The target is a DUF1731 domain-containing protein from Bacteroidota.

Target sequence: MAPVKAFGKRLVILRTGIVLSNEGGALVEFKKPLLFKTAAILGAGNQMISWIHVDDLCNQYIYAIENEQMNGVYNAVAPTPVSNKTLTIELAKKICGSLYIPFYVPAFVLKIVLGEMSIEVLKSATVSSRKMEAAGFQFQYPTINDALTQLTS

Starting minibinder: ERREVVIYLDFLAHVAYPPEAREDLILQLMIRVIQRIGRRLGLPPAAVERAARRAADAVIALQDEYRRRQ

In silico complex, binder last:
């Protein structure tokens, strides 16, 4: 932080959650089992995800360029985190309708398949969007339902 | 008539974003950012595409420099 303050430049740090995009990242991976009508819920599925729609991240990046009052650290996340189960099931409903099989993937299976990465997929991350909202930013996709509707259309 | 801004993307799920995935996301993001700005300014699509690629390369380099200093 301190080494980047120099020379009169304004610094904005966007602490970015899980970006939901059709062009890569976690959403593409969540969609893969749904090709086989399977909604894969990781562990018990209660781990919380701080997420953001890619277009909202883009708009926040632009907002930081244009809003000279923004300075310092902001969480680039949608207002309401969702559990892994909620995200997985809502995505399954959008893609498969009622024709999918929910399946809980036990933590020990995740550890065998993913190794150390299993820690990240079972870990909850909840951070607040309040500072970004106080800066005047308005979300295009504030809810997971809005975001997944657009990303599955 | 305003200060230049430096925007750093700090990906909270760093294990889920290995270096190549971060670069792909930054490129994806810069394309979207420059397309939106370019539409506002009436720029031709080829100019927008070139600017987006240059912006992505610059942002990736900046992200790498910040990481080296930490």
């Amino acid at each position: 932080m301190a080494p980047v303050k120099a020379f009169g430049k304004r610094l904005v740090i966007l602490r970015t959650g899980i970006v939901l995009s059709n062009e890569g990242g976690a959403l593409v991976e969540f969609k893969k089992p749904l090709l086989f009508k399977t909604a894969a819920i990781l562990g018990a599925g209660n781990q919380m995800i701080s997420w953001i729609h890619v277009d909202d991240l883009c708009n926040q990046y632009i907002y930081a360029i244009e809003n000279e009052q923004m300075n310092g650290v902001y969480n680039a996340v949608a207002p309401t985190p969702v559990s892994n189960k909620t995200l997985t099931i809502e995505l399954a409903k959008k893609i498969c309708g009622s024709l999918y099989i929910p399946f809980y993937v036990p933590a020990f299976v995740l550890k065998i398949v993913l190794g150390e990465m299993s820690i990240e997929v079972l870990k909850s991350a909840t951070v607040s969007s309040r500072k970004m909202e106080a800066a005047g930013f308005q979300f295009q996709y504030p809810t997971i339902n809005d975001a997944l509707t657009q990303l599955t259309s | 008539e305003r200060r230049e801004v430096v925007i750093y993307l700090d990906f909270l799920a760093h294990v889920a974003y290995p270096p190549e995935a971060r670069e792909d996301l930054i490129l994806q993001l810069m394309i979207r950012v420059i397309q939106r700005i370019g539409r506002r300014l009436g720029l031709p699509p080829a100019a927008v595409e070139r600017a987006a690629r240059r912006a992505a390369d610059a942002v990736i380099a900046l992200q790498d420099e910040y990481r080296r200093r930490q």

Nothing here is measured in a lab: structures are computed, and each outcome is called from a prediction of the interface.

## Variant 1: loop and first helix

Q: What do V15P, A16P and L29G do to the starting binder, the first incumbent?

A: Predicted affinity falls sharply. In the binder's loop, V15 had rested against target E120 and A16 had grazed M117, while L29 in the first helix lay against target L57, C58 and Y61. The variant cannot be placed reliably. Glycine removes a hydrophobic anchor and prolines restrict the loop, so either could contribute.

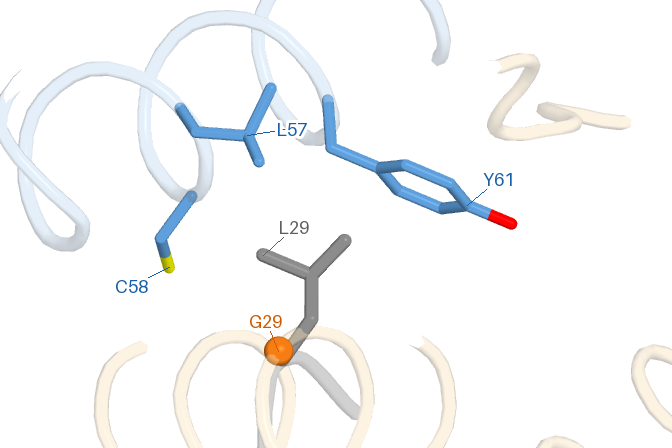
L29G laid onto the earlier pose by target L57, C58 and Y61, with the old side chain gray, the new orange and target residues blue. Each close-up shows one of several predicted models, with close polar atoms joined by dashes; the text follows the consensus of the predictions, so the two can differ.

## Variant 2: the strand's end

Q: How do F11T and L12T fare?

A: They rank far lower. Binder F11 had leaned on target T16, which threonine only brushes. L12 had touched target R15, T16 and V127 and made a backbone hydrogen bond to T16, all now lost. New loop contacts with target G17 and V19 apparently cannot make up for the larger hydrophobic side chains.

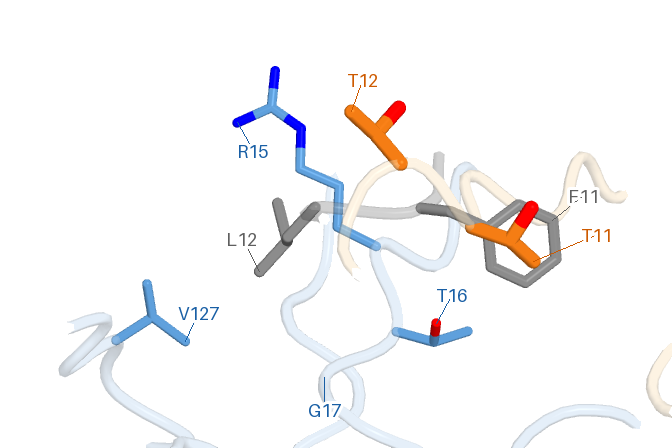
L12T and F11T near target R15, T16, G17 and V127.

## Variant 3: along the first helix

Q: What follows from L29K and R36H?

A: The variant comes out far behind in the prediction, with no dependable placement. Lysine brings a charge to the nonpolar patch of target L57, C58 and Y61. Histidine, shorter and mostly neutral, replaces an arginine that formed a salt bridge with target D55 and a hydrogen bond with N59. Both are plausible costs.

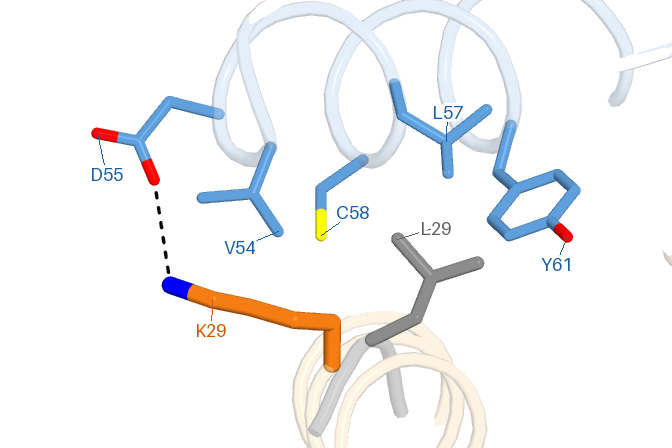
L29K beside target L57, C58 and Y61.

## Variant 4: positions 28 and 32

Q: What about Q28P with R32E?

A: Predicted affinity drops steeply. Proline, a poor fit within helices, loses binder Q28's hydrogen bond to target S21. R32 had formed salt bridges with target E23 and D55. Glutamate there bonds to S21 but sits near E23, which probably repels it. The binder shifts, losing E4's backbone bond to target R10.

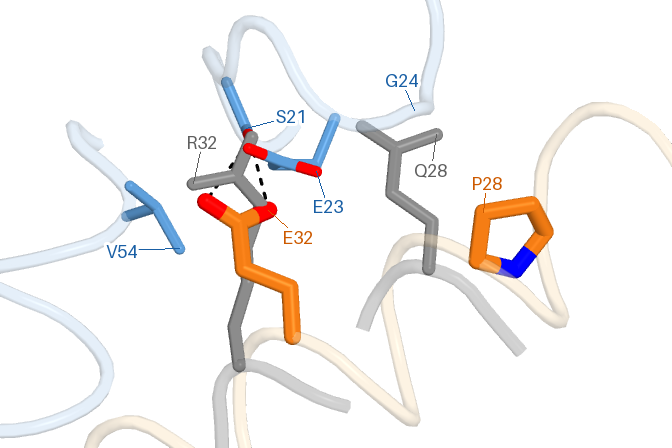
R32E and Q28P near target S21, E23 and V54, with the old binder laid onto the new pose.

## Variant 5: both ends and the first helix

Q: How does the binder take R3A, Q28W and R69G?

A: It ranks much lower. Alanine gives up R3's contact with target R10, and neighbouring binder R2 loses its salt bridge to target E68. Tryptophan still touches target E23 but lacks the hydrogen bond to S21. Position 69 makes no lasting contact either way, and no single cause is isolated.

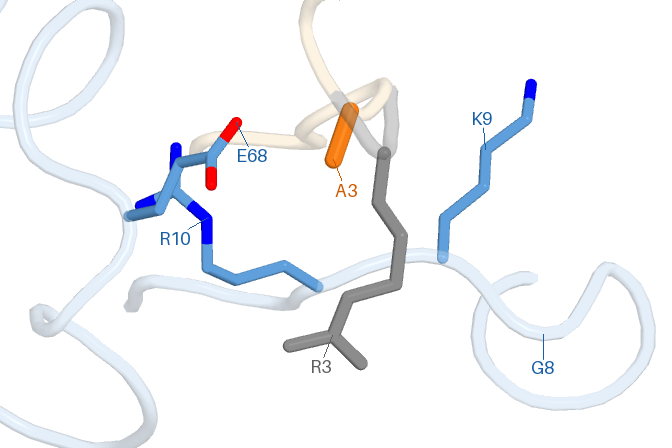
R3A near target K9, R10 and E68.

## Variant 6: positions 16 and 30

Q: What is the effect of A16M and M30V?

A: The pair falls well behind in the prediction. In the binder's loop, methionine reaches target I18, M117 and V121, where alanine only grazed M117. In the helix, valine loses M30's contact with target Y61, as does binder L9. Uncovering that aromatic ring may outweigh the loop's gain, or the loop may dislike bulk.

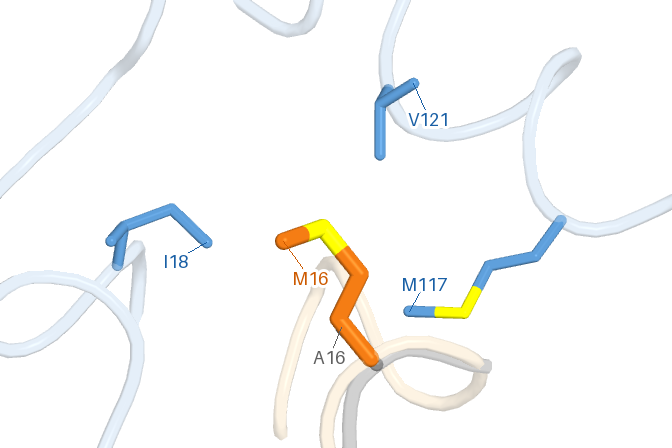
A16M with target I18, M117 and V121.

## Variant 7: from strand into loop

Q: Where do D10A and A13I leave the design?

A: Far lower in the ranking, and without a reliable position on the target. Binder D10 had lain against target R15 and made backbone hydrogen bonds with L14 and T16. Alanine could keep such bonds but cannot complement arginine's charge. Isoleucine may crowd a spot where binder A13 just skimmed target I18 and E120.

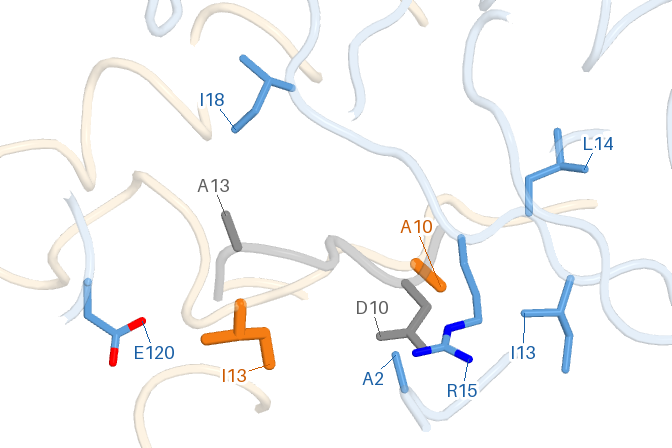
D10A and A13I near target L14, R15, I18 and E120.

## Variant 8: loop and second helix

Q: What happens with A16K and Y66E?

A: Predicted affinity falls a long way. Lysine reaches target E120, though without a salt bridge. Binder Y66 had rested against target V4 and L11, a nonpolar surface that glutamate leaves and is probably ill suited to. Binder L9 and V33 also lose touch with target Y61 and I62, respectively.

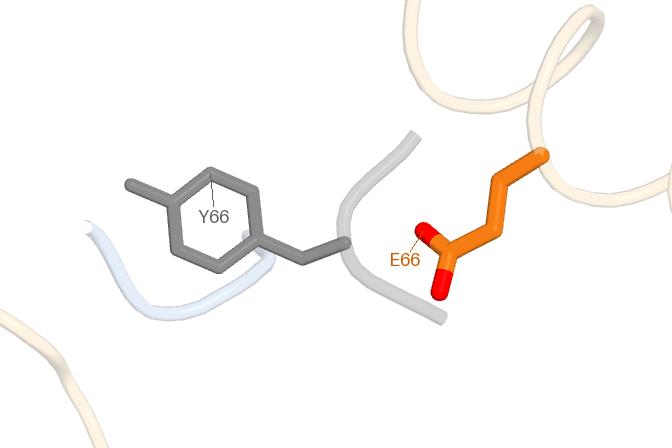
Y66E, with the old binder laid onto the new pose and no target residue close enough to draw.

## Variant 9: a leucine in each helix

Q: How do Q28L and Y66L compare with the incumbent?

A: They come out far behind in the prediction. Leucine at 28 touches target E23 but cannot hydrogen-bond to S21. At 66 it loses tyrosine's contacts with target V4 and L11, suggesting that being hydrophobic is not enough there. Binder L9 also slips from target L14 and Y61 toward T16.

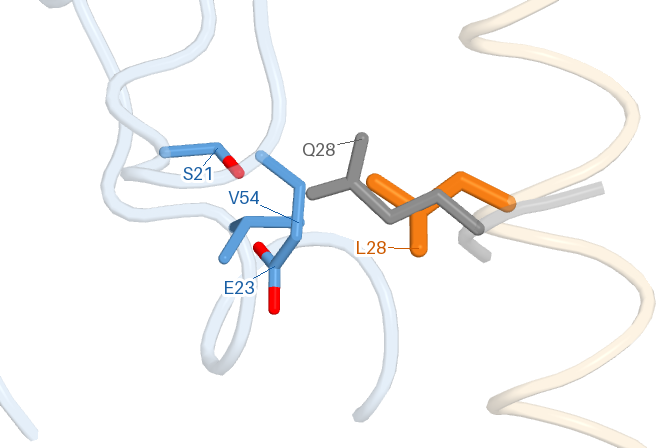
Q28L by target S21, E23 and V54.

## Variant 10: strand and first helix

Q: What comes of Y8F and V33L?

A: The design ranks much lower. Phenylalanine keeps Y8's backbone bonds to target V12 and L14 and its contact with I13. Leucine keeps V33's contacts with target Y61 and I62 but loses C58, and binder R36's salt bridge to target D55 disappears. A disturbed helix fit seems likelier than a missed hydroxyl, though neither is tested alone.

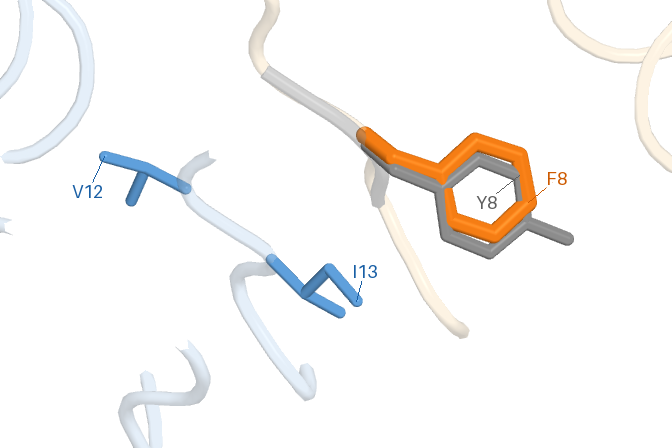
Y8F next to target V12 and I13.

## Variant 11: positions 14 and 15

Q: What do H14R and V15G do in the binder's loop?

A: Predicted affinity rises, and this variant becomes the incumbent. H14 had no lasting contact, whereas arginine brushes target E120. Glycine trades V15's firmer contact with E120 for light touches there and at M117. Positive charge near a glutamate, or a freer backbone, might help, but these faint contacts do not explain the gain.

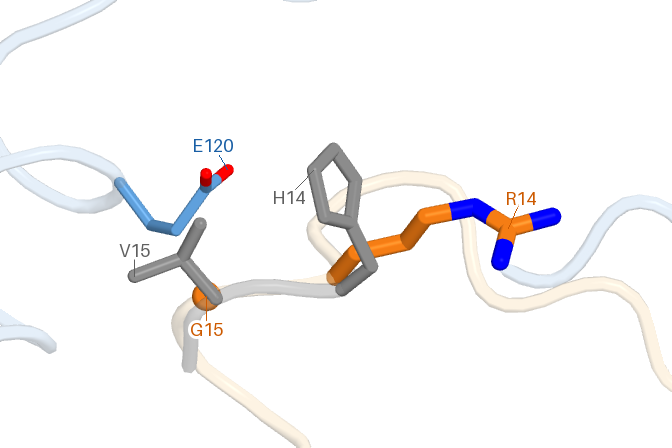
V15G and H14R near target E120.

## Variant 12: three basic side chains

Q: How do E4R, R32K and Y66K fare on the new incumbent?

A: They rank far lower. Arginine keeps binder E4's backbone bond to target R10 but turns its salt bridge with K9 into a meeting of like charges. Lysine at 32 still touches target V54 and C58 yet loses the bridges to E23 and D55, suggesting that charge alone is insufficient. Position 66 loses its contacts, by now with target V4 and K5.

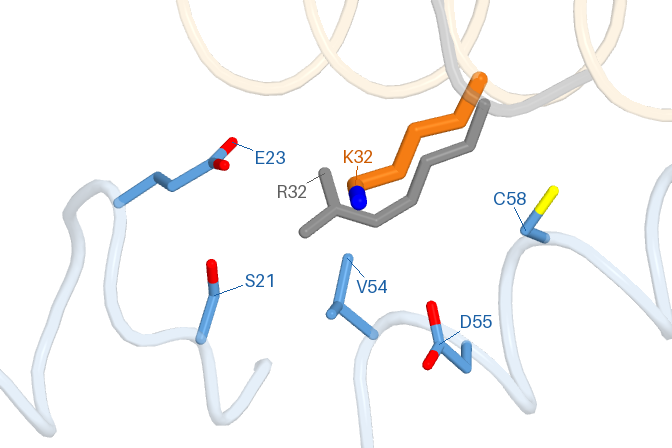
R32K among target E23, V54, D55 and C58.

## Variant 13: the strand's start

Q: What results from E4V and V6A?

A: A large fall in predicted affinity. Valine at 4 loses both the salt bridge to target K9 and the backbone bond to R10. Alanine keeps V6's backbone bonds to target R10 and V12 but no longer reaches K9 or L11. Strand pairing here appears to need side-chain support.

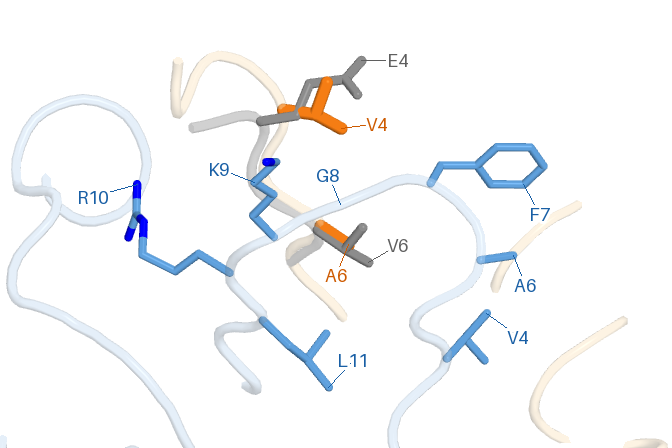
V6A and E4V alongside target K9, R10 and L11.

## Variant 14: two aromatic rings

Q: What about R3Y with A16H?

A: This variant comes out well behind in the prediction. Tyrosine only skims target K9, and the backbone hydrogen bond that the incumbent's R3 makes to target E68 is gone. Histidine settles against target I18 and V121, so extra contact at binder position 16 again accompanies a loss, though its own role is unclear.

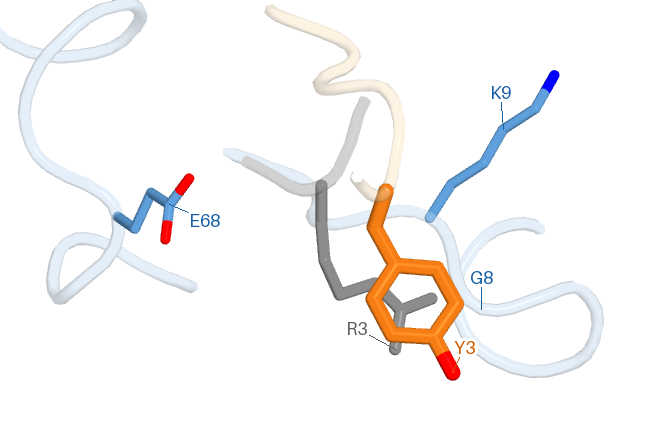
R3Y near target K9 and E68.

## Variant 15: positions 7 and 36

Q: How does the design respond to I7D and R36K?

A: Predicted affinity plunges, and the binder's placement becomes uncertain. Its I7 had nestled among target L14, Y61, A64 and I65, where burying aspartate's charge is probably costly. Lysine replaces an arginine that hydrogen-bonded to target N59 and touched I62, so that substitution may contribute too.

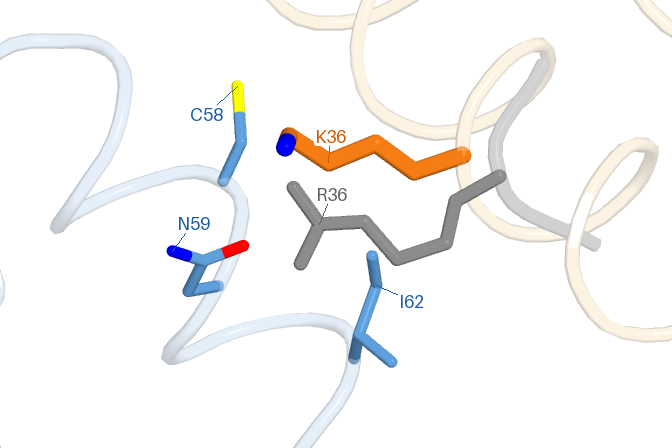
R36K by target C58, N59 and I62.

## Variant 16: positions 28 and 31

Q: What do Q28E and I31F bring?

A: The variant ranks higher and takes over as incumbent. Glutamate retains the contact with target E23 and the hydrogen bond to S21 that proline, tryptophan and leucine lacked. Position 31 has no lasting target contact before or after, and binder R32 loses its bridge to E23. The contacts therefore leave the improvement unexplained.

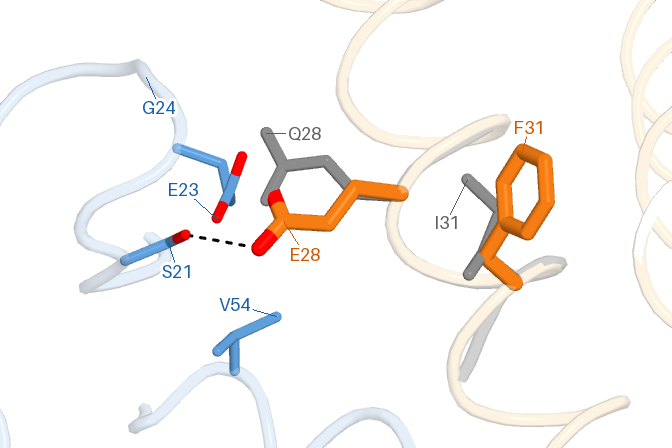
Q28E and I31F, with target S21, E23 and V54.

## Variant 17: positions 19, 34 and 44

Q: What happens with P19R, I34V and P44S?

A: The variant comes out ahead in the prediction, and all three are carried forward. These binder positions, two in the first helix and one in a later loop, make no lasting target contact before or after. Binder Y8 gains target L11, while L29 loses Y61 and E28 sits near the like-charged E23. The effect is presumably indirect, perhaps through the binder's fold.

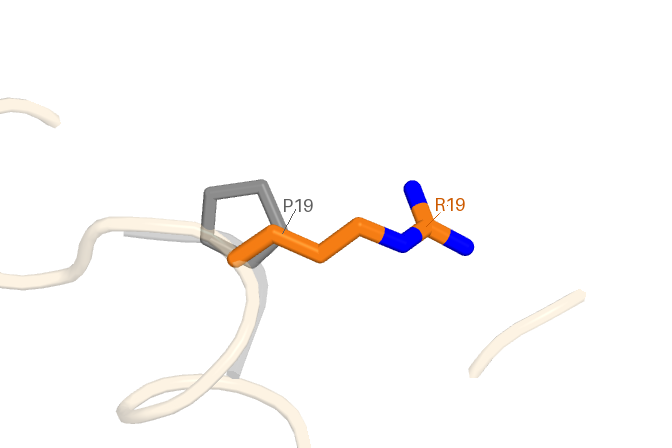
P19R, with no target residue close enough to draw.

## Variant 18: positions 16 and 36

Q: How do A16K and R36Q fare?

A: They rank lower, and the incumbent stays. Lysine in the binder's loop hydrogen-bonds to the backbone of target E120. Glutamine keeps R36's hydrogen bond to target N59 and contact with I62 but loses C58 and the salt bridge to D55. The missing charge may matter, though A16K could share the cost.

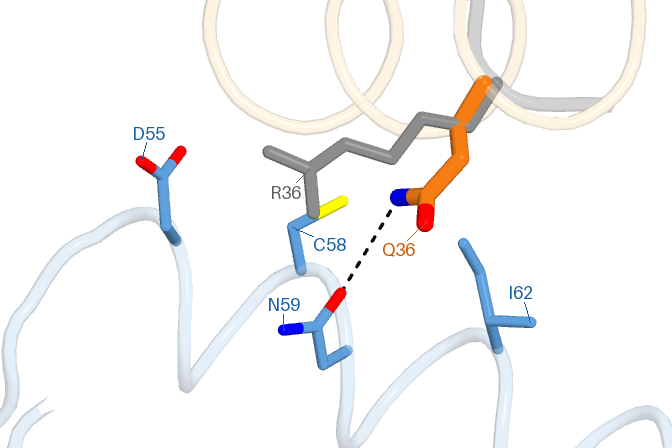
R36Q near target D55, C58, N59 and I62.

## What the predictions favor

The best design is variant 17, which carries H14R, V15G, P19R, Q28E, I31F, I34V and P44S. It ranks far above the start, with a confidently predicted interface.

Final sequence: ERREVVIYLDFLARGAYPREAREDLILELMFRVVQRIGRRLGLSPAAVERAARRAADAVIALQDEYRRRQ

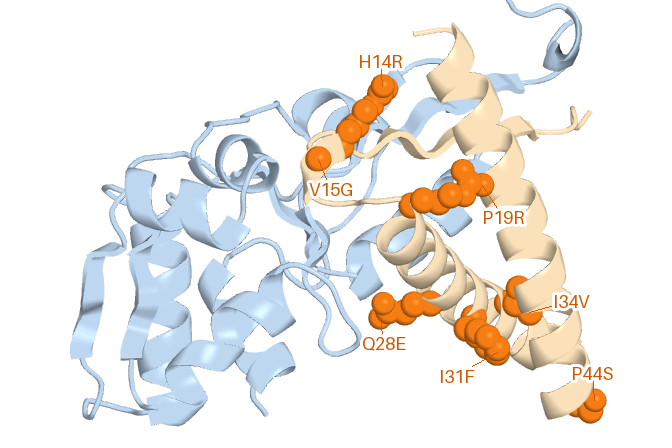
The final complex, with the target pale blue, the binder pale orange and side chains that differ from the start as orange spheres.

Since substitutions always come in groups, each single-position preference is an inference. The predictions favor a binder strand that pairs with the target backbone from R10 to T16. It is supported by acidic E4 beside target K9, D10 against target R15, and hydrophobic V6, I7, L9, F11 and L12.

On the binder's first helix, they favor nonpolar L29, M30 and V33 over target L57, C58, Y61 and I62. Arginines at 32 and 36 meet target E23, D55 and N59, and position 28 suits glutamine or glutamate, which hydrogen-bond to target S21. The loop does well with R14, G15 and a small A16, and tyrosine is preferred at 66.

The changes to avoid, going by these predictions, are charges at binder positions 7 and 29, charge reversal at 4 or 32, smaller hydrophobic anchors, and replacement of the interface arginines, even by lysine.